Tuning a nanobody against acylphosphatase

The surface this nanobody covered on a Pseudomonadota acylphosphatase consisted mostly of two helices and the loops beside them. It offered a patch of alanines, leucines and a tryptophan, along with exposed backbone and a few charged side chains. All structures and binding outcomes here were computed, and none was measured.

The target sequence: MQFQNILQFDKARWMMAKRLTIEGRVQGVGYRASFAGTALALGLAGWVRNRRNGAVEACIDGDAAAIETIILWAKRGPPAALVRNVTIEDAGELLLSDGSFKILPTQ

The starting nanobody: EVQLVESGGGLVQPGRSLTLSCAASGSNFSNHWDGWYRQAPGKQRELVAAINSAGELYADSVKGRFTISRDNAKNSIYLQMNSLRPEDTALYYCARIGGRGSRYTYWGQGTQVTVSS

Computed backbone of the complex, before any changes:
């Protein structure tokens, strides 16, 4: 029991980064700035950017509880946003290795 | 170091209410997130509700029934649970999530809530 609990904690801490695709009325409403502020408050690393197709895309890494919290936040967004869908995928490698959270240029 | 101690759990009948409390010590940040999580037997721990200075978030399964709050002066976090159902049966954990310069979540020991006839 004790040995298994230790291994479970280690594996949980090694949760892979998550990639979010956020669709809806999510550009031009302060979504990226609010996402970045939330990520920093939760101690998450990663990035957020607009996509040319109108979506917001993010990559996040950090503690499992912080990741769960920002995902729930992302489904709502800032007051002016209308989030239609949030797609969550496992990401293999975090692009930002220095632990920072950045707003990246539109792509 | 942050320490979190939950209280208020117990055995209640379906449809009844409980209030969980979490006393925090050792923290000096007011701009952090606090949350309540639960873990039912054989299931993964799940986020129930979270709160920061800007507002509250709720899992869909509890929205409209549960209310998270906190009192920064008492360094305490609360979960008001109304209209309890058997599927709310779980070990409930208070958590202080992340924060400036921290990647760790601090967890309490948990308080058991059992909803049964």
């Amino acid at each position: 029991m004790q040995f298994q609990n230790i291994l479970q904690f280690d594996k949980a801490r090694w949760m892979m980064a998550k990639r979010l695709t956020i669709e809806g009325r999510v550009q031009g409403v302060g979504y990226r700035a609010s996402f970045a502020g939330t990520a920093l408050a939760l101690g998450l690393a990663g990035w957020v950017r607009n996509r040319r197709n109108g979506a917001v895309e993010a990559c996040i890494d950090g503690d499992a509880a912080a990741i769960e919290t920002i995902i729930l936040w992302a489904k709502r967004g800032p007051p002016a946003a209308l989030v239609r869908n949030v797609t969550i995928e496992d990401a293999g490698e975090l692009l930002l290795s220095d632990g920072s959270f950045k707003i990246l240029p539109t792509q | 170091e942050v320490q979190l101690v939950e209280s208020g759990g117990g055995l209640v009948q379906p449809g009844r209410s409980l209030t969980l409390s979490c006393a925090a010590s050792g923290s000096n940040f007011s701009n952090h997130w606090d949350g309540w999580y639960r873990q039912a037997p054989g299931k993964q721990r799940e986020l129930v509700a979270a709160i920061n200075s800007a507002g509250e978030l709720y899992a869909d399964s509890v929205k409209g029934r549960f209310t998270i709050s906190r009192d920064n002066a008492k360094n305490s976090i609360y979960l008001q649970m109304n209209s309890l159902r058997p599927e709310d049966t779980a070990l409930y954990y208070c958590a202080r999530i992340g924060g400036r310069g921290s990647r760790y979540t601090y967890w309490g020991q948990g308080t058991q809530v059992t909803v049964s006839s």

Numbering runs sequentially along each chain, with no antibody scheme. At the start, the nanobody's three binding loops each supplied a hydrophobic contact: Trp33 in CDR1, Leu57 in CDR2 and Ile97 in CDR3. Its framework residues Tyr37, Leu47 and Trp107 lay along the target helix carrying Ala65 and Thr69. Each mutant was built on the best design so far, the current lead.

After L57A in CDR2 and G98V and G99L in CDR3, the predicted affinity was far lower. The binder's Leu57 had rested on target Leu72 and Trp73, while its two glycines lay near target Ala41, one making a backbone hydrogen bond. The mutant could not be placed reliably. Lost hydrophobic bulk and a crowded loop were both plausible causes.

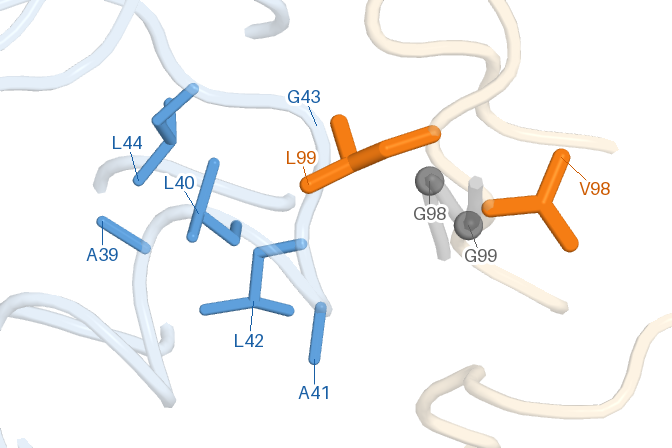
G99L and G98V overlaid on the earlier pose near target Ala41, Leu42 and Gly43, with old side chains gray, new ones orange and target residues blue. Throughout, dashed lines are the polar contacts of just the one model drawn; some don't hold up in repeat predictions, and the text doesn't count them.

With I97R, G98A, S102V and T105D, all in CDR3, the modelled complex seemed far more loosely bound. No dependable pose emerged. The binder's Ile97 had nestled against target Leu42, Ala65 and Ala66, and its Thr105 had hydrogen-bonded to target Asp63. The swaps may have forced a charge into a nonpolar spot and set two acids against each other.

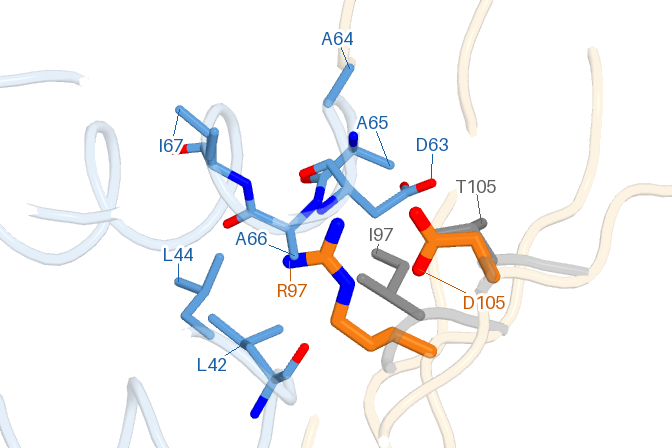
I97R and T105D overlaid on the earlier pose near target Leu42, Asp63, Ala65 and Ala66.

The predicted consequence of D34M, in CDR1, was strengthened binding. Neither residue held a steady contact with the target, but neighboring Trp33 gained packing against target Trp73, and the backbone hydrogen bond from binder Gly99 moved from target Ala41 to Leu42. Replacing a charge with a nonpolar side chain may have helped the loops settle. This mutant became the current lead.

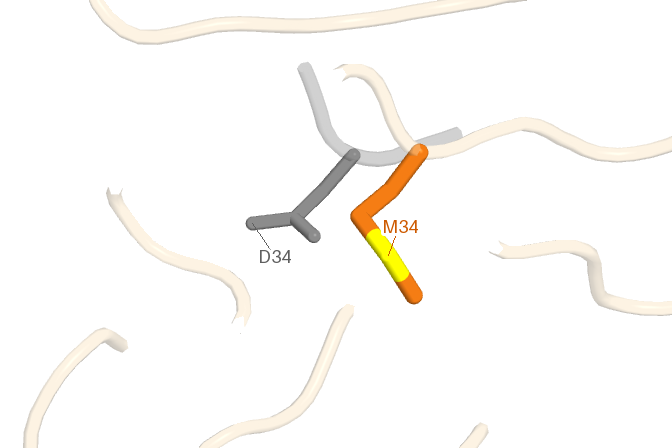
D34M, with no target residue close enough to be drawn.

Going by the prediction, the CDR3 swaps G99D, R100P and Y104K strengthened binding. Pro100 leaned on target Ala41, where Arg100 had touched Leu40. Position 99 lost its backbone hydrogen bond, and position 104 still only grazed target Asp63. Elsewhere, binder Arg103 gained packing and a hydrogen bond with the backbone of the target's own Gly99, and binder Thr105 added a backbone hydrogen bond to Asp63. Proline may have stiffened the loop usefully, though this mutant could not separate the three swaps. All were carried forward.

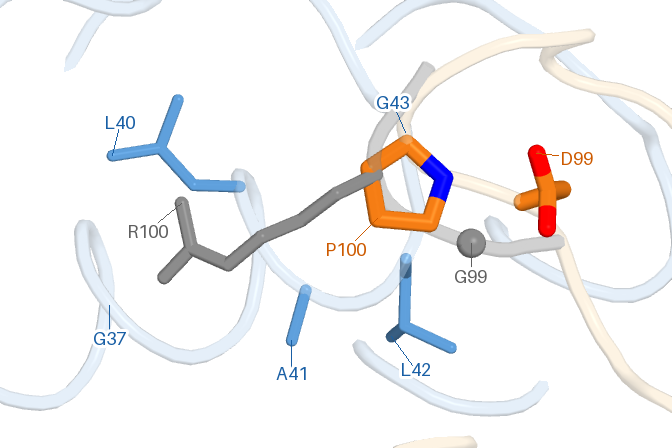
R100P and G99D beside target Leu40, Ala41, Leu42 and Gly43.

Binding with L57F and Y58F in CDR2 and D99L in CDR3 was predicted to worsen sharply. Of the old residues, only Leu57 had been well packed, against target Leu72 and Trp73; the others had merely brushed the surface. A rigid ring might not have fitted in the leucine's place, but without a trustworthy pose that remained a guess.

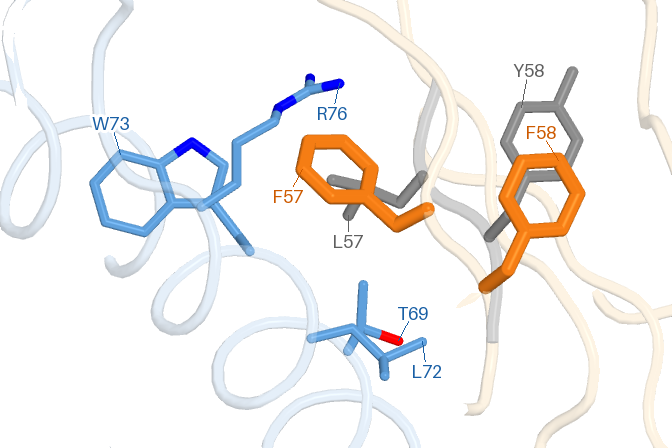
L57F and Y58F near target Thr69, Leu72, Trp73 and Arg76.

After F29V and N31D in CDR1 and A54Q and G55V in CDR2, the computed affinity was higher. Only Val55 made steady contact, placing a small hydrophobic side chain against target Arg76 where glycine had offered none. Binder Asp99 also gained a backbone hydrogen bond with target Leu42, while binder Arg103 lost its packing on target Gly99. The valine was a tempting explanation, but the others could have acted indirectly. All four joined the current lead.

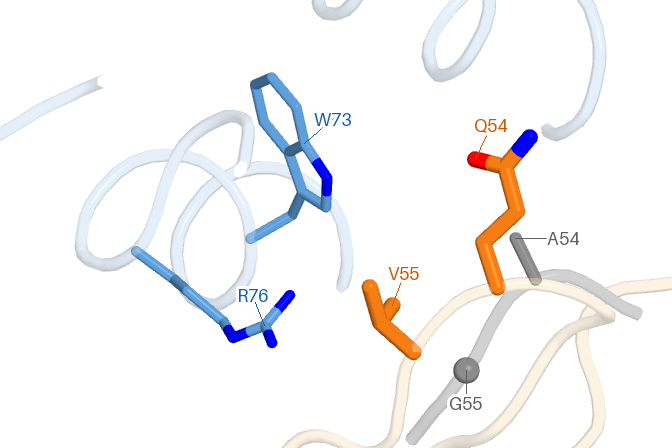
G55V and A54Q near target Trp73 and Arg76.

With I97L, D99G, P100R and T105A in CDR3, the modelled complex seemed more loosely bound. Leu97 kept target Leu42 and Ala65 but traded Ala66 for Thr69, and Arg100 touched target Leu40 instead of Ala41. Position 99 lost its backbone bond to Leu42, and Ala105 lost both hydrogen bonds to target Asp63 and the packing on Ala65. Those losses probably outweighed a new backbone hydrogen bond from binder Leu47 to target Glu68.

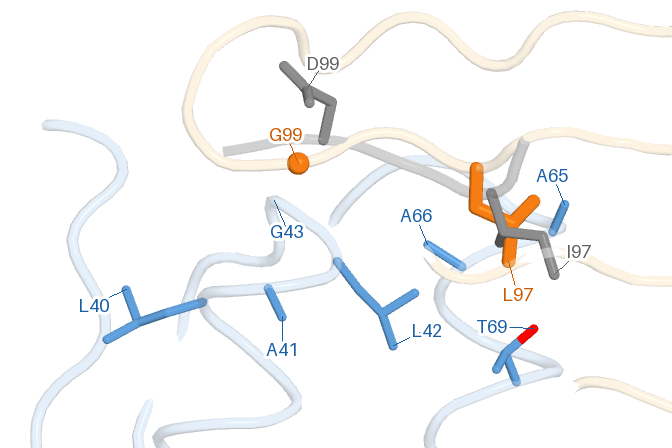
I97L and D99G near target Leu42, Ala65, Ala66 and Thr69.

The expected consequence of D99N, P100R, G101E and S102T was preserved binding. In CDR3, Asn99 kept the backbone bond to target Leu42, which did not directly involve its side chain. Arg100 lay against target Leu40 and made a backbone hydrogen bond with Ala41, while positions 101 and 102 found no lasting partner. The current lead stayed.

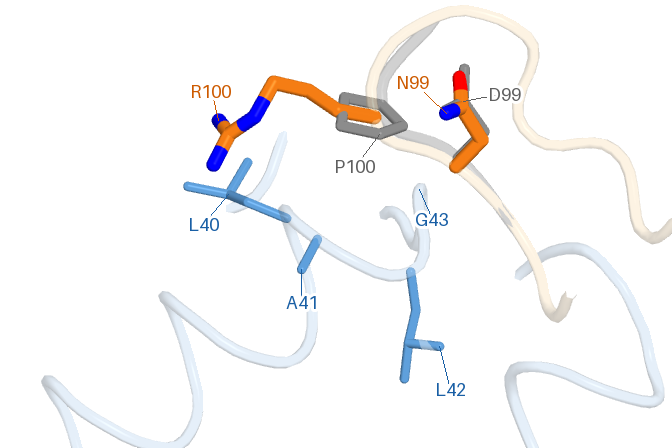
P100R and D99N beside target Leu40, Ala41 and Leu42.

My reading of the prediction was that S102T alone left binding unchanged. Neither serine nor threonine engaged the target steadily from this CDR3 position, so the extra methyl group apparently had little to do.

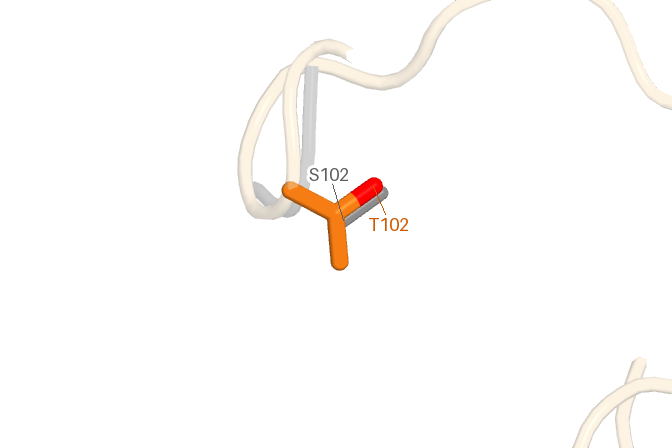
S102T, with no target residue near enough to show.

Binding with P100R alone was predicted to hold. Arginine replaced proline's packing on target Ala41 with packing on Leu40 and a backbone hydrogen bond to Ala41. This looked like an even trade, suggesting that proline's rigidity was not essential, although the current lead kept it.

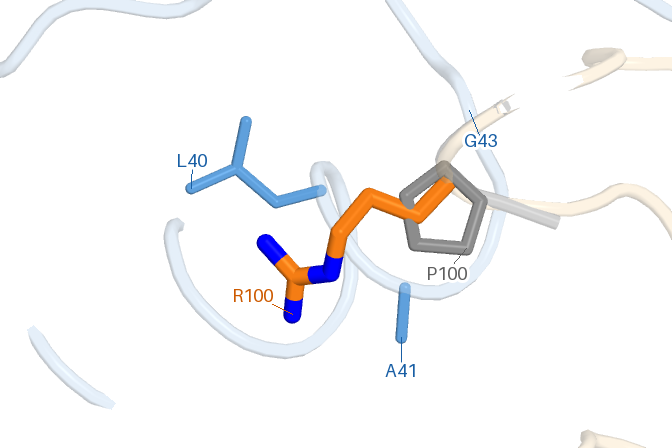
P100R beside target Leu40, Ala41 and Gly43.

After V55D and Y58W in CDR2 and P100Y and R103T in CDR3, the predicted affinity was about the same. Asp55 kept the packing on target Arg76 and added a salt bridge, Trp58 only skimmed target Leu72, and Tyr100 covered target Leu40 and Ala41. Thr103 hydrogen-bonded to the target backbone at Asp63 instead of Gly99, and binder Asp99 shifted its backbone bonding from target Leu42 to Ala41 and Gly43. The salt bridge may have done little more than repay the cost of pulling charges out of water, or the swaps may have offset one another.

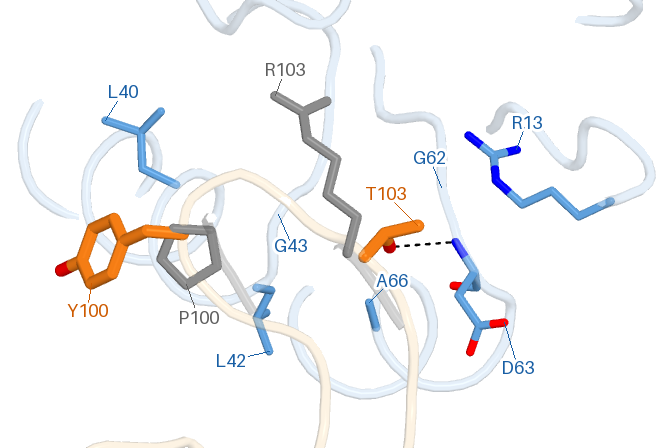
R103T and P100Y near target Leu40, Gly43, Gly62 and Asp63.

With Y58R, the computed complex seemed just as tightly bound. Like tyrosine, arginine made only glancing contact with target Leu72, so this CDR2 position appeared peripheral enough to accept a charge.

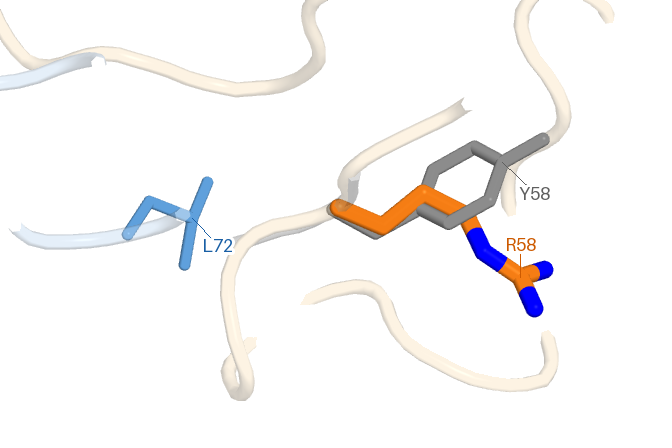
Y58R near target Leu72.

The modelled consequence of Y58I was preserved binding. A branched hydrophobic side chain might have suited target Leu72, but isoleucine hardly reached it, and the current lead retained its tyrosine.

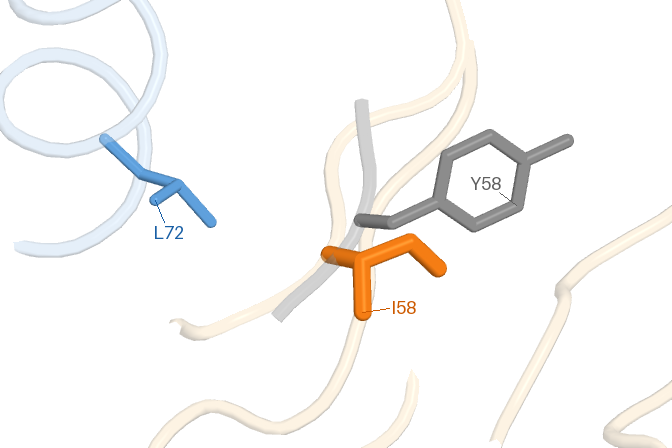
Y58I beside target Leu72.

Judging from the prediction, G98T left binding about where it was. In CDR3, threonine pressed against target Asp63 and Ala66, where glycine had made only faint contacts. Gains elsewhere included a hydrogen bond from binder Tyr37 to target Glu68. However, Tyr37 lost its bond to the backbone of target Ala65, and binder Trp33 lost its packing on target Thr38 and Trp73. The added bulk seemed to redistribute contacts without net benefit, and it was not kept.

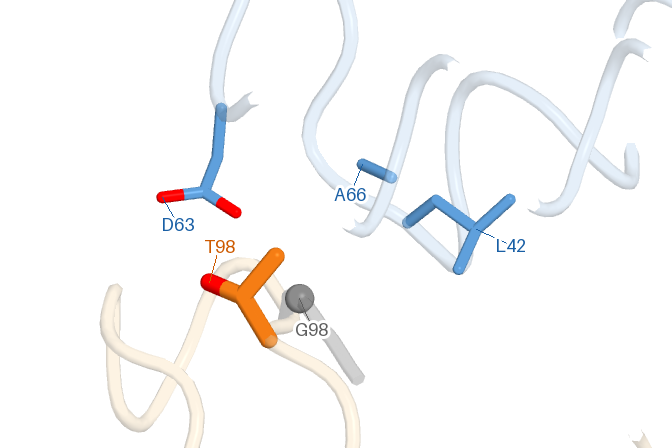
G98T near target Leu42, Asp63 and Ala66.

Binding with L57Y in CDR2 and I97F and T105N in CDR3 was computed to worsen greatly. The mutant had no convincing placement. Leu57 and Ile97 had both fitted against the target's helices, where aromatic rings may have been too large, and asparagine may not have reproduced Thr105's hydrogen bonding to target Asp63.

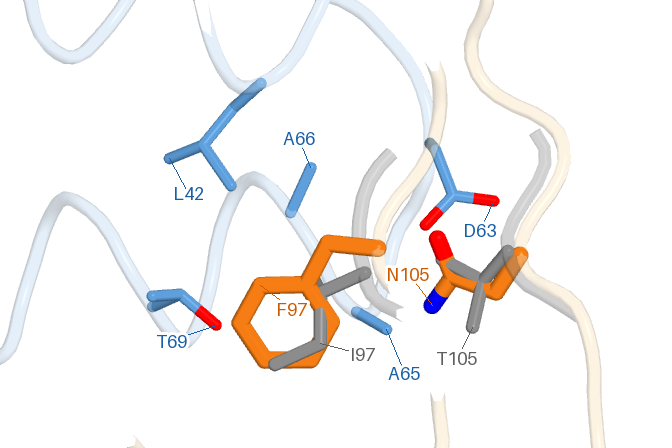
I97F and T105N overlaid on the earlier pose near target Leu42, Asp63, Ala65 and Ala66.

After Y58V, the expected affinity was essentially the same. Valine also just grazed target Leu72. Binder Leu57 gained packing on target Arg76, as did binder Ile97 on target Thr69, but these contacts brought no clear advantage and the current lead stood.

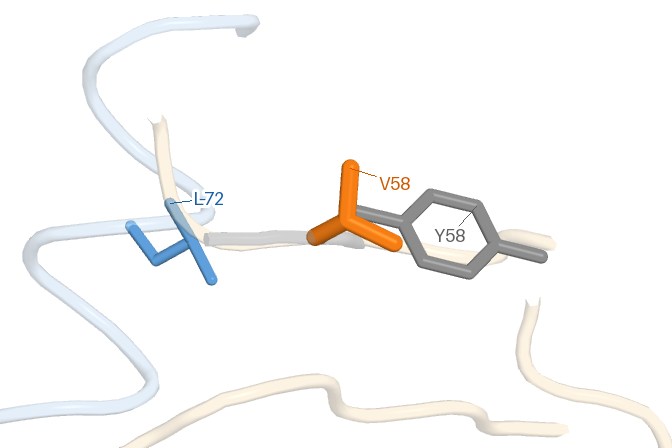
Y58V next to target Leu72.

With W33Y, L57K, G98T and R103K, spread over all three loops, the predicted complex seemed far more loosely bound. Its pose was too uncertain to read. Binder Trp33 had bridged the two helices through target Thr38, Leu42, Thr69 and Trp73. A smaller ring there, or a charge replacing Leu57 against target Leu72 and Trp73, could have undermined the hydrophobic packing. G98T had been tolerated alone, making it a less likely culprit.

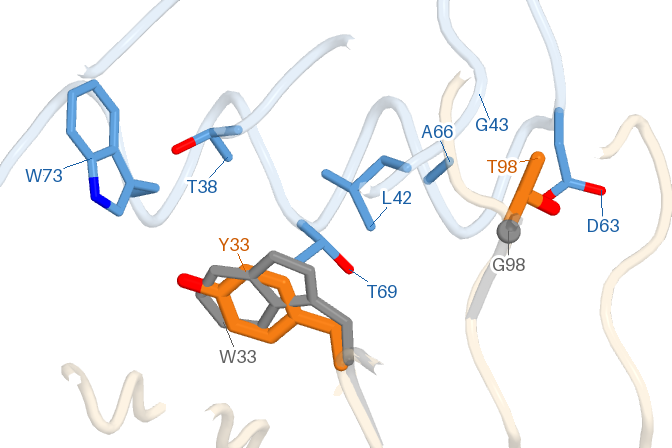
W33Y and G98T overlaid on the earlier pose near target Thr38, Leu42, Thr69 and Trp73.

The computed consequence of W33K in CDR1 with G98S and K104N in CDR3 was greatly weakened binding. Again no reliable pose emerged. Since the binder's Gly98 and Lys104 had scarcely touched the target, the likeliest cause was exchanging Trp33's broad ring for a flexible, charged chain, though that swap was never tested alone.

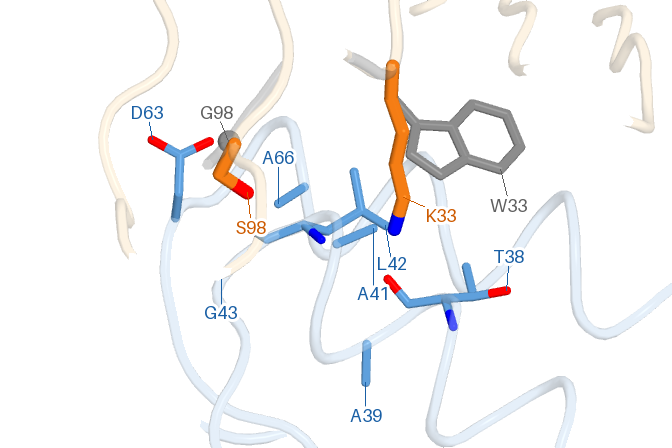
W33K and G98S overlaid on the earlier pose near target Thr38, Ala41, Leu42 and Ala66.

The best design overall carried F29V, N31D, D34M, A54Q, G55V, G99D, R100P and Y104K, and its predicted binding was far better than that of the starting nanobody.

Its sequence: EVQLVESGGGLVQPGRSLTLSCAASGSNVSDHWMGWYRQAPGKQRELVAAINSQVELYADSVKGRFTISRDNAKNSIYLQMNSLRPEDTALYYCARIGDPGSRKTYWGQGTQVTVSS

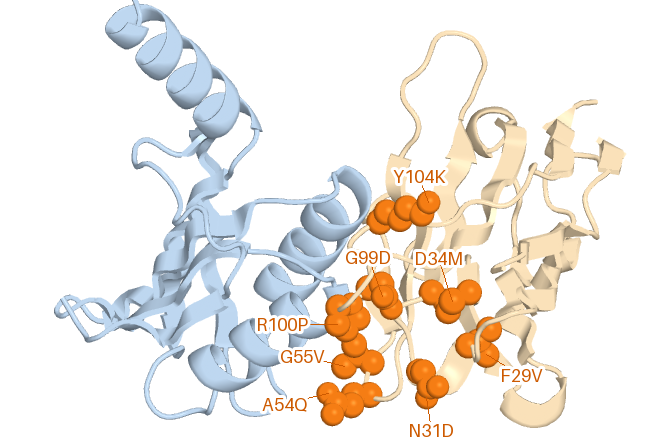
The whole final complex, with the target pale blue, the binder pale orange and side chains that differ from the start as orange spheres.

Against this target, the predictions favored a binder with a broad aromatic Trp33 spanning both helices, an aliphatic Leu57 on target Leu72 and Trp73, and a branched Ile97 on target Leu42, Ala65 and Ala66. The binder's small, polar Thr105 paired with target Asp63, and its framework Tyr37, Leu47 and Trp107, which were never varied, completed the footprint.

The predicted gains came around that core. Methionine in place of aspartate at binder position 34 was the only swap shown to help alone. Packing from position 55 onto target Arg76 and extra CDR3 backbone hydrogen bonds accompanied gains from grouped swaps, while binder positions 58, 100 and 102 tolerated several side chains. The predictions argued against charges or marked size changes at binder positions 33, 57 and 97, and against giving up Thr105. Every mutant that altered one of these four fared worse, though always with other swaps alongside.